Stepwise changes to a minibinder against a Galdieria DUF924 domain-containing protein

The target is a DUF924 domain-containing protein from Galdieria.

Target sequence: MSKYLQEFAVQRAKAILDFWFGKTEEQLLYYDLCEDRQPMWFRGGDEVDKEIREKFGQDLVRADREEYASLLDDPNPRYRLALIILWDQFPRNMFRKDAKAFAWDAKAFALSKQLVSSSLDKKLRPIERVFAYLPFEHQENLQSQSESLRLFEDLKAEASNISDEATKSHFIAFADKLFSYAKLHYDIIERFGRFPHRNEYFGRETTEEEKQFLQDESKRFGQ

Starting binder sequence: SRYTASDFESIADSFSSGSPDAREFLQEMVRYEEEDFADILAIARSSGSSSSASDREELEELLEDFRADLRALRRLLRRHEAN

Co-folded model of the target and the binder:
Amino acid sequence: MSKYLQEFAVQRAKAILDFWFGKTEEQLLYYDLCEDRQPMWFRGGDEVDKEIREKFGQDLVRADREEYASLLDDPNPRYRLALIILWDQFPRNMFRKDAKAFAWDAKAFALSKQLVSSSLDKKLRPIERVFAYLPFEHQENLQSQSESLRLFEDLKAEASNISDEATKSHFIAFADKLFSYAKLHYDIIERFGRFPHRNEYFGRETTEEEKQFLQDESKRFGQ
Amino acid sequence: SRYTASDFESIADSFSSGSPDAREFLQEMVRYEEEDFADILAIARSSGSSSSASDREELEELLEDFRADLRALRRLLRRHEAN
């Protein structure tokens, strides 16, 4: 890997992070919840999808060509987080109603596992850990789902370190929301062993029980 | 390290409905690739006094890879403009 490509990869990682969190690393407070970005994260929208495709489509191609491989062992775990966002989050914005939304999940999950097993996730801010942990929640197996619940419960426990009562209260409310979302994913995998909303995109036959479940559109997670 | 047309076509096809959105997307992709090329050059200039012959060779190969990416994107754009 040339030194020029390595530095370029770092610049792209920073661009991904600055976009996703809405501010630079220097501006992001430790317990910042990035409230101005939460609509983009949880509701999305056509304009957000268009912006992500245009700005970061080439990054997805380059990452697939392993041109960002130097980020995988950079001592700063934020750069692996940038790859996790690029592989776990951006395809969901780029490829609506398409199996490609999930095509990079395994790569994102491998990085998330590495961050957690090495404890490098603990060097990330709480809001950054959210996205380091989401790949566990996206796996179609119960072991990863159980780990997702543990990780989001540990994240909530960070509230004990917050002295400002308003900040603490907002953090707990947000962490409770994240845990309830993780629990919903867990319950689906516990019941079906897979996400039924993905069946049509993977050409999987949907069972009658899954058809009844899918009558509730909220169970598609916007997909 | 070369960008393949099939990888990019997969992304473009997901956005395309035969509408100007696909063309606009490809135009923006070309613009961002041109900026990326400029960024690589700026990185090389900021590193200049420590450049070895091996470093210069790696830089030239990298610049040609970016030029190949630009050629591929421009080819895809022409294809969508023709349709």
């Amino acid at each position: 890997m040339s030194k020029y490509l390595q530095e370029f990869a770092v610049q792209r990682a920073k661009a991904i992070l600055d976009f996703w969190f809405g501010k630079t690393e220097e501006q992001l407070l430790y317990y910042d919840l990035c409230e101005d970005r939460q609509p983009m994260w949880f509701r999305g929208g056509d304009e957000v999808d268009k912006e992500i495709r245009e700005k970061f489509g080439q990054d997805l191609v380059r990452a697939d060509r392993e041109e960002y491989a130097s980020l995988l062992d950079d001592p700063n775990p934020r750069y692996r987080l940038a790859l996790i966002i690029l592989w776990d989050q951006f395809p969901r914005n780029m490829f609506r109603k398409d199996a490609k939304a999930f095509a990079w999940d395994a790569k994102a999950f491998a990085l998330s596992k590495q961050l957690v097993s090495s404890s490098l996730d603990k060097k990330l801010r709480p809001i950054e850990r959210v996205f380091a942990y989401l790949p566990f929640e996206h796996q179609e197996n119960l072991q990863s789902q159980s780990e997702s619940l543990r990780l989001f419960e540990d994240l909530k426990a960070e509230a004990s370190n917050i002295s400002d009562e308003a900040t603490k209260s907002h953090f707990i409310a947000f962490a409770d929301k994240l845990f309830s979302y993780a629990k919903l994913h867990y319950d689906i995998i516990e019941r079906f062993g897979r996400f039924p909303h993905r069946n049509e995109y993977f050409g999987r036959e949907t069972t009658e029980e899954e058809k009844q479940f899918l009558q509730d559109e909220s169970k598609r997670f916007g997909q | 390290s070369r960008y393949t047309a099939s990888d990019f076509e997969s992304i473009a096809d997901s956005f395309s409905s035969g509408s100007p959105d696909a063309r606009e997307f490809l135009q923006e992709m070309v613009r961002y690739e041109e900026e990326d090329f400029a960024d690589i050059l700026a990185i090389a200039r900021s590193s200049g006094s420590s450049s070895s012959a091996s470093d210069r060779e790696e830089l030239e190969e990298l610049l040609e890879d970016f030029r190949a990416d630009l050629r591929a994107l421009r080819r895809l754009l022409r294809r969508h403009e023709a349709n």

Every structure described here, and every gain, loss or lack of effect, is a computational estimate rather than a measurement.

The first step changes the binder by R2M and E58I, and predicted affinity falls sharply. The binder's Arg2, in the N-terminal loop, only grazes target Arg65, while its Glu58, in helix 3, lies at the edge of target Ser2 and Lys3. With both charges replaced by hydrophobic groups, no reliable pose is found. Such faint original contacts do not explain the loss.

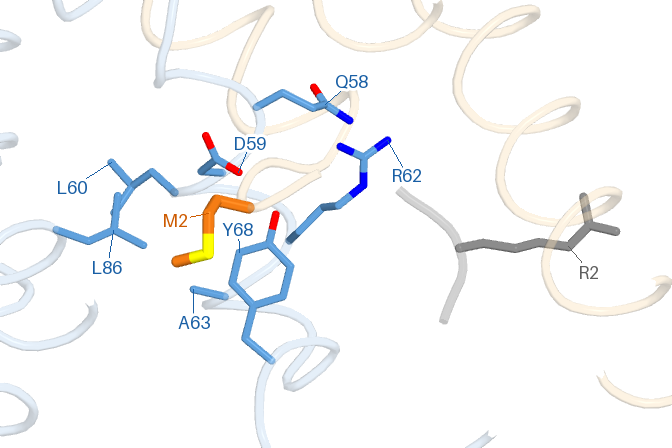
R2M overlaid on the earlier pose near target Gln58, Arg62 and Tyr68, with the old side chain gray, the new one orange and target residues blue. Only one of the repeated predictions is pictured each time, with dashes for its possible hydrogen bonds; a bond that most other predictions lack is treated as absent in the text.

The second step, T4S with I11V, outperforms the starting design in silico. Each change removes a methyl group. The binder's loop residue 4 shifts its light contact from target Arg65 to Asp64 and Trp104, and residue 11 in helix 1 packs against target Val61 instead of Phe95. Binder Ile40 gains packing on target Tyr4 and binder Asp36 on target Arg62, although binder Glu24 and Asp69 lose salt bridges to target Lys50 and Arg62, respectively. The smaller side chains may let the binder settle more closely. Both changes are carried forward.

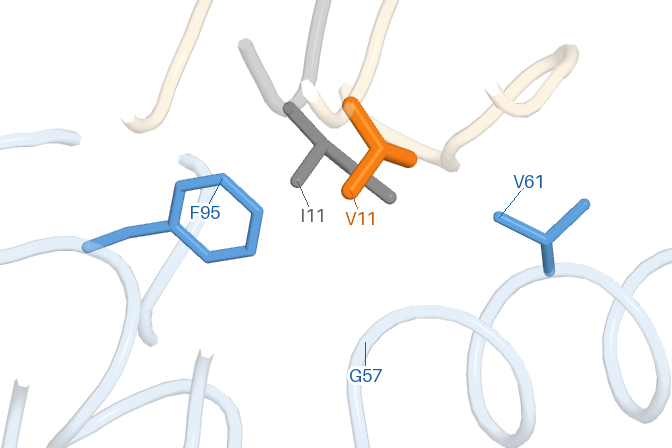
I11V with target Gly57, Val61 and Phe95.

With E24Q and I40Y, the modelled interface deteriorates severely relative to the best design so far. In binder helix 2, Glu24 lies in light contact with target Lys50, and Ile40 packs against target Tyr4 and Phe8. The variant cannot be placed with confidence. Tyrosine may be too bulky beside those rings, or removing the charge near the lysine may contribute.

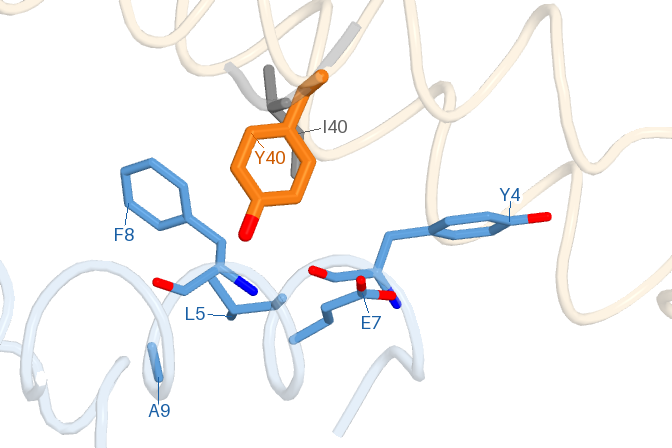
I40Y overlaid on the earlier pose near target Tyr4, Leu5 and Phe8.

The combination F25Y, E58L and F66M is predicted to be highly damaging. Binder Phe25 rests on target Arg53 and Glu54, and binder Phe66 on target Phe8 and Arg62, whereas binder Glu58 only brushes target Ser2. No dependable pose remains. Adding a hydroxyl to one ring and replacing the other with a flexible chain could disturb packing in both places.

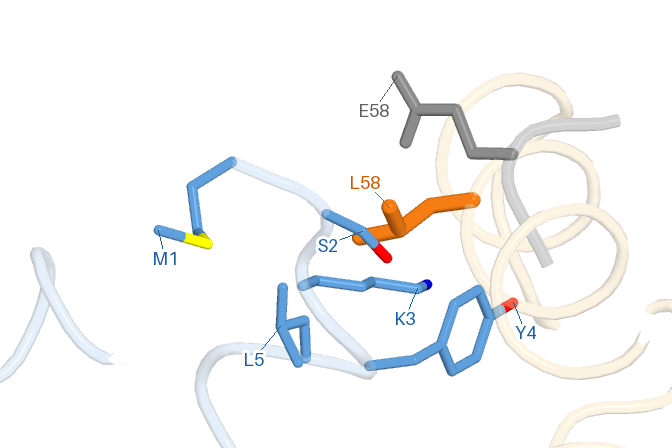
E58L overlaid on the earlier pose near target Ser2, Lys3 and Tyr4.

Predicted affinity rises with F8M and E28N. In binder helix 1, Met8 keeps the packing that phenylalanine made against target Gln58 and Val61. In helix 2, Glu28 sits close to the like charge of target Glu54, whereas Asn28 keeps the packing and adds a hydrogen bond to it. Trading repulsion for a hydrogen bond is a plausible source of the gain, though the changes are not tested separately. Binder Asp55 loses its packing on target Lys3. This variant becomes the best design so far.

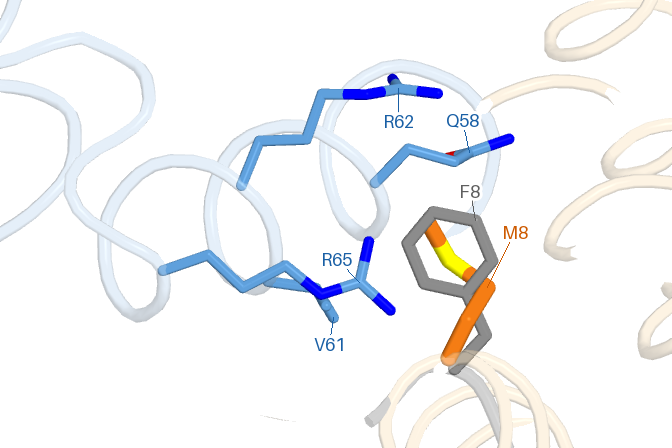
F8M with target Gln58, Val61, Arg62 and Arg65.

Next come R2D and D55Y, which underperform by a wide margin in silico. Binder Arg2 skims target Asp64 and Arg65, and binder Asp55 in helix 3 packs on target Tyr4. The variant has no trustworthy pose. A large ring at binder position 55 may crowd the target tyrosine, but the charge reversal at position 2 cannot be ruled out.

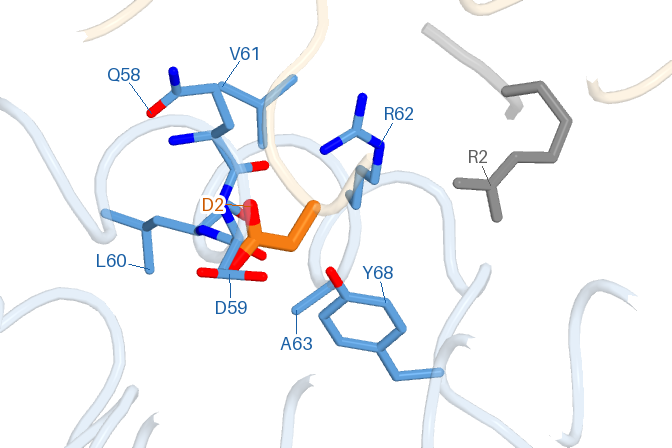
R2D overlaid on the earlier pose near target Val61, Arg62 and Tyr68.

The changes R2E, D7E and E33L bring a steep fall in predicted affinity. The binder's loop residues Arg2 and Asp7 make only glancing contacts, the latter with target Val61, but its Glu33 in helix 2 forms a salt bridge with target Arg62. Leucine cannot supply that pairing, which may be one reason the model finds no convincing pose.

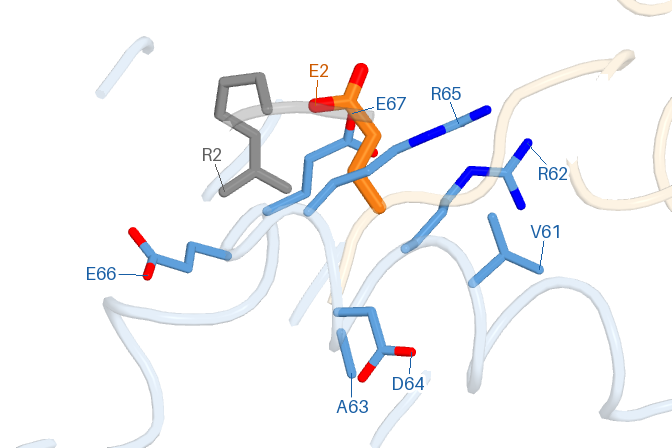
R2E overlaid on the earlier pose near target Asp64, Arg65 and Glu67.

N28M together with M29Y is predicted to be very damaging. Both binder residues pack on target Glu54. Asn28 also hydrogen bonds to it, and Met29 makes a backbone hydrogen bond with target Gln58. The variant's placement is uncertain. Methionine cannot reproduce the amide's hydrogen bonding, and tyrosine may be too large for this closely fitted stretch of helix 2.

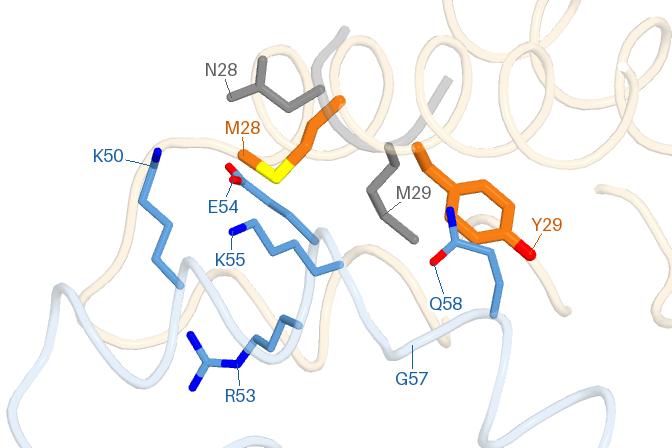
N28M and M29Y overlaid on the earlier pose near target Arg53, Glu54 and Gln58.

The modelled interface deteriorates greatly with E33D, S47D and S51T, and no pose is predicted with confidence. Aspartate keeps the charge of binder Glu33 but may be too short to pair as well with target Arg62. Binder Ser47, in helix 2, and Ser51, in the following loop, both lightly touch target Tyr4, where added charge or bulk could also interfere.

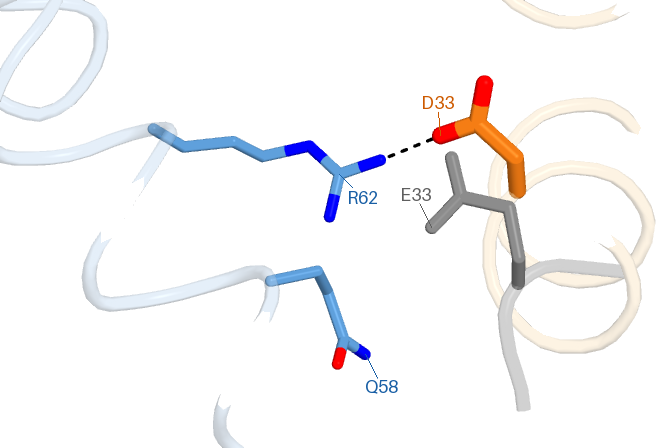
E33D with target Gln58 and Arg62.

Y32F and F66Y together send predicted affinity far down. Binder Tyr32, which packs on target Glu54 and Lys55, loses a hydroxyl, and binder Phe66, against target Phe8 and Arg62, gains one. No reliable pose results. The first site may prefer a polar ring tip and the second a nonpolar one, but the effects cannot be separated.

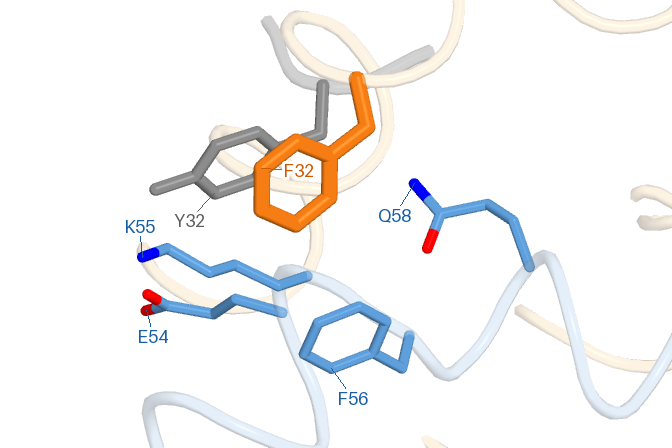
Y32F overlaid on the earlier pose near target Glu54, Lys55 and Gln58.

The variant with D36R, L62R and D69E underperforms heavily in silico. Binder Asp36 forms salt bridges with target Arg12 and Arg62, whereas arginine at this position loses them and puts a like charge beside Arg12. The binder's new Arg62 still packs on target Leu5, as its leucine did. Binder residue 69 gives up a salt bridge with target Arg65 for packing and a hydrogen bond with target Gln58. The pose shifts, and binder Asp39 leaves target Phe8. Poorer charge matching with this arginine-rich surface is a likely cause.

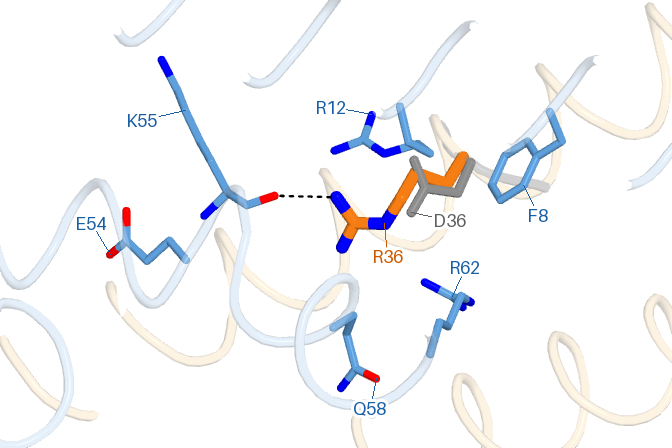
D36R with target Phe8, Arg12 and Arg62.

Y3F, S6E and D7S, all in the binder's N-terminal loop, are predicted to be advantageous. Binder Tyr3 scarcely reaches target Asp64, but Phe3 packs against target Phe95 and Lys100. Binder Ser6 has no consistent partner, while Glu6 packs on target Asp64 and Arg65 and makes a backbone hydrogen bond with Arg65, despite the nearby like charge of Asp64. Binder residue 7 remains peripheral, and binder Glu58 loses packing on target Ser2. The loop seems to become a better anchor, and all three changes join the best design so far.

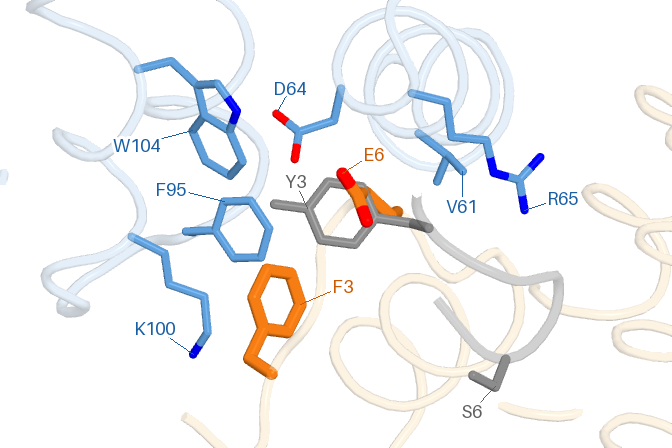
Y3F and S6E, with the old binder overlaid on the new pose, near target Asp64, Arg65, Phe95 and Lys100.

Predicted affinity falls markedly with R2L and F15V. Binder residue 2 has no persistent target contact in either form. In binder helix 1, Phe15 packs against target Arg53, Met94 and Phe95, and the smaller valine no longer reaches Met94. Binder Phe3 also leaves target Phe95 and packs on Ala103, suggesting that this hydrophobic cluster loosens.

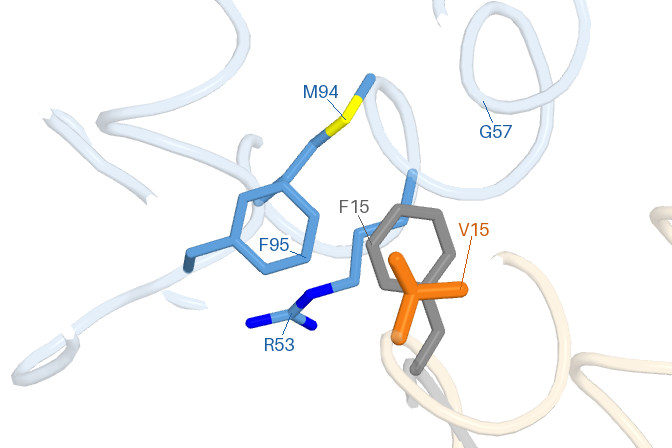
F15V with target Arg53, Met94 and Phe95.

The set F15V, E33N and E58D is predicted to be strongly damaging. Binder Val15 again misses target Met94, and binder Asn33 offers target Arg62 a hydrogen bond in place of a salt bridge. Binder Asp58 packs on target Ser2, but binder Phe3 and Ile40 lose target Phe95 and Tyr4, respectively. Reduced packing and weaker charge pairing may both contribute.

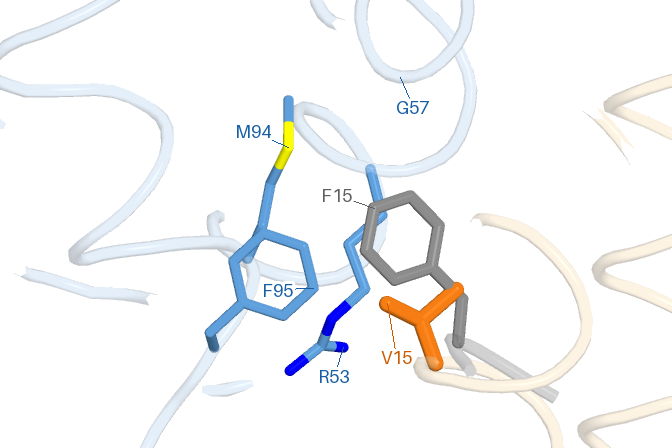
F15V with target Arg53, Gly57, Met94 and Phe95.

When F15V is paired with M29L, the modelled interface deteriorates substantially. Here binder Val15 makes no lasting target contact. Binder Leu29 packs on target Glu54 but loses methionine's packing and backbone hydrogen bond with target Gln58. Binder Val11 and Ile40 also lose target Val61 and Tyr4, respectively. The recurring losses with valine suggest that binder position 15 needs a large side chain, although F15V is never tested alone.

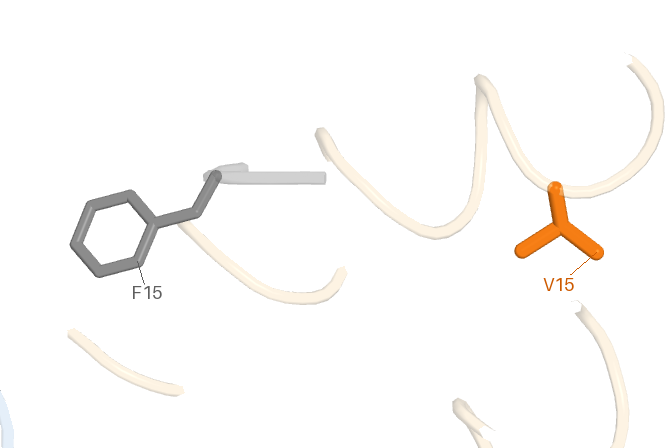
F15V with the old binder overlaid on the new pose, where no target residue is close enough to be drawn.

M29L, E33N and E35R greatly underperform the best design so far in silico. Binder Leu29 only grazes target Arg53, Glu54 and Gln58, and binder Asn33 hydrogen bonds to target Gln58 instead of pairing with Arg62. Binder Glu35 has no steady partner, but its arginine replacement brings positive charge near target Arg12, whose salt bridge with binder Asp36 disappears. Binder Met8 and Phe15 also lose target Gln58 and Met94, respectively. Helix 2 appears to give up both fit and charge complementarity.

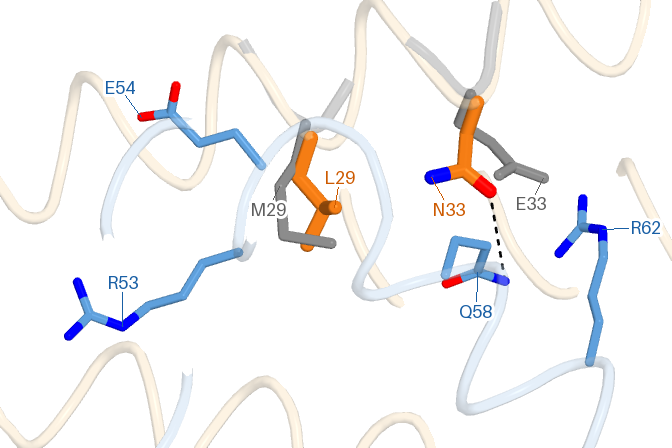
M29L and E33N with target Arg53, Glu54, Gln58 and Arg62.

The best design overall comes from the twelfth step and carries Y3F, T4S, S6E, D7S, F8M, I11V and E28N. It far outperforms the starting design in silico, and its interface is predicted with confidence.

Final binder sequence: SRFSAESMESVADSFSSGSPDAREFLQNMVRYEEEDFADILAIARSSGSSSSASDREELEELLEDFRADLRALRRLLRRHEAN

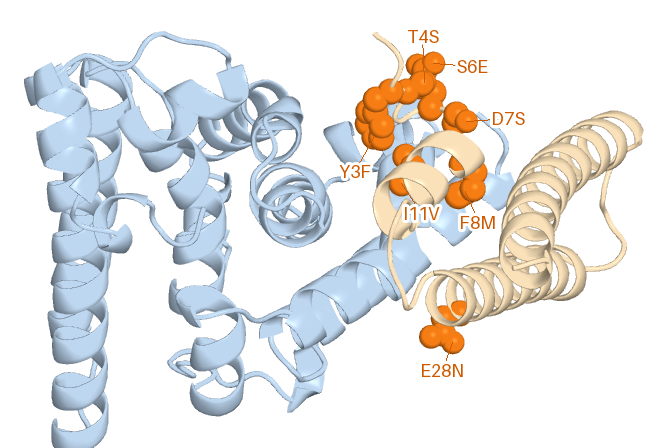
The final complex, with the target pale blue, the binder pale orange and side chains that differ from the start shown as orange spheres.

Because the changes come in groups, preferences at single positions are inferences. The predictions favor hydrophobic cover at both ends of the site. At one end, binder Phe3 and Phe15 share target Phe95, with Phe15 also reaching Met94, while binder Met8 and Val11 cover target Val61 and binder Glu6 holds the loop against target Arg65. At the other, binder Ile40, Ile43, Ala44, Leu59, Leu62 and Phe66 enclose target Tyr4, Leu5 and Phe8. Between them, the binder's Phe25, Met29 and Tyr32 pack along target Arg53 to Gln58, and a neutral amide at binder position 28 suits target Glu54.

The predictions also favor acids facing the target's basic residues: binder Glu24 for target Lys50, Glu33 for Arg62, Asp36 for Arg12 and Arg62, Asp55 for Lys3, and Asp69 for Arg65. They argue against positive charge near target Arg12, shortening or neutralizing binder Glu33, shrinking binder Phe15, replacing binder Met29 or Phe66, and placing bulky rings at binder positions 40 and 55. Every variant altering binder Arg2 or Glu58 also fares poorly in silico, though their sparse contacts do not show why.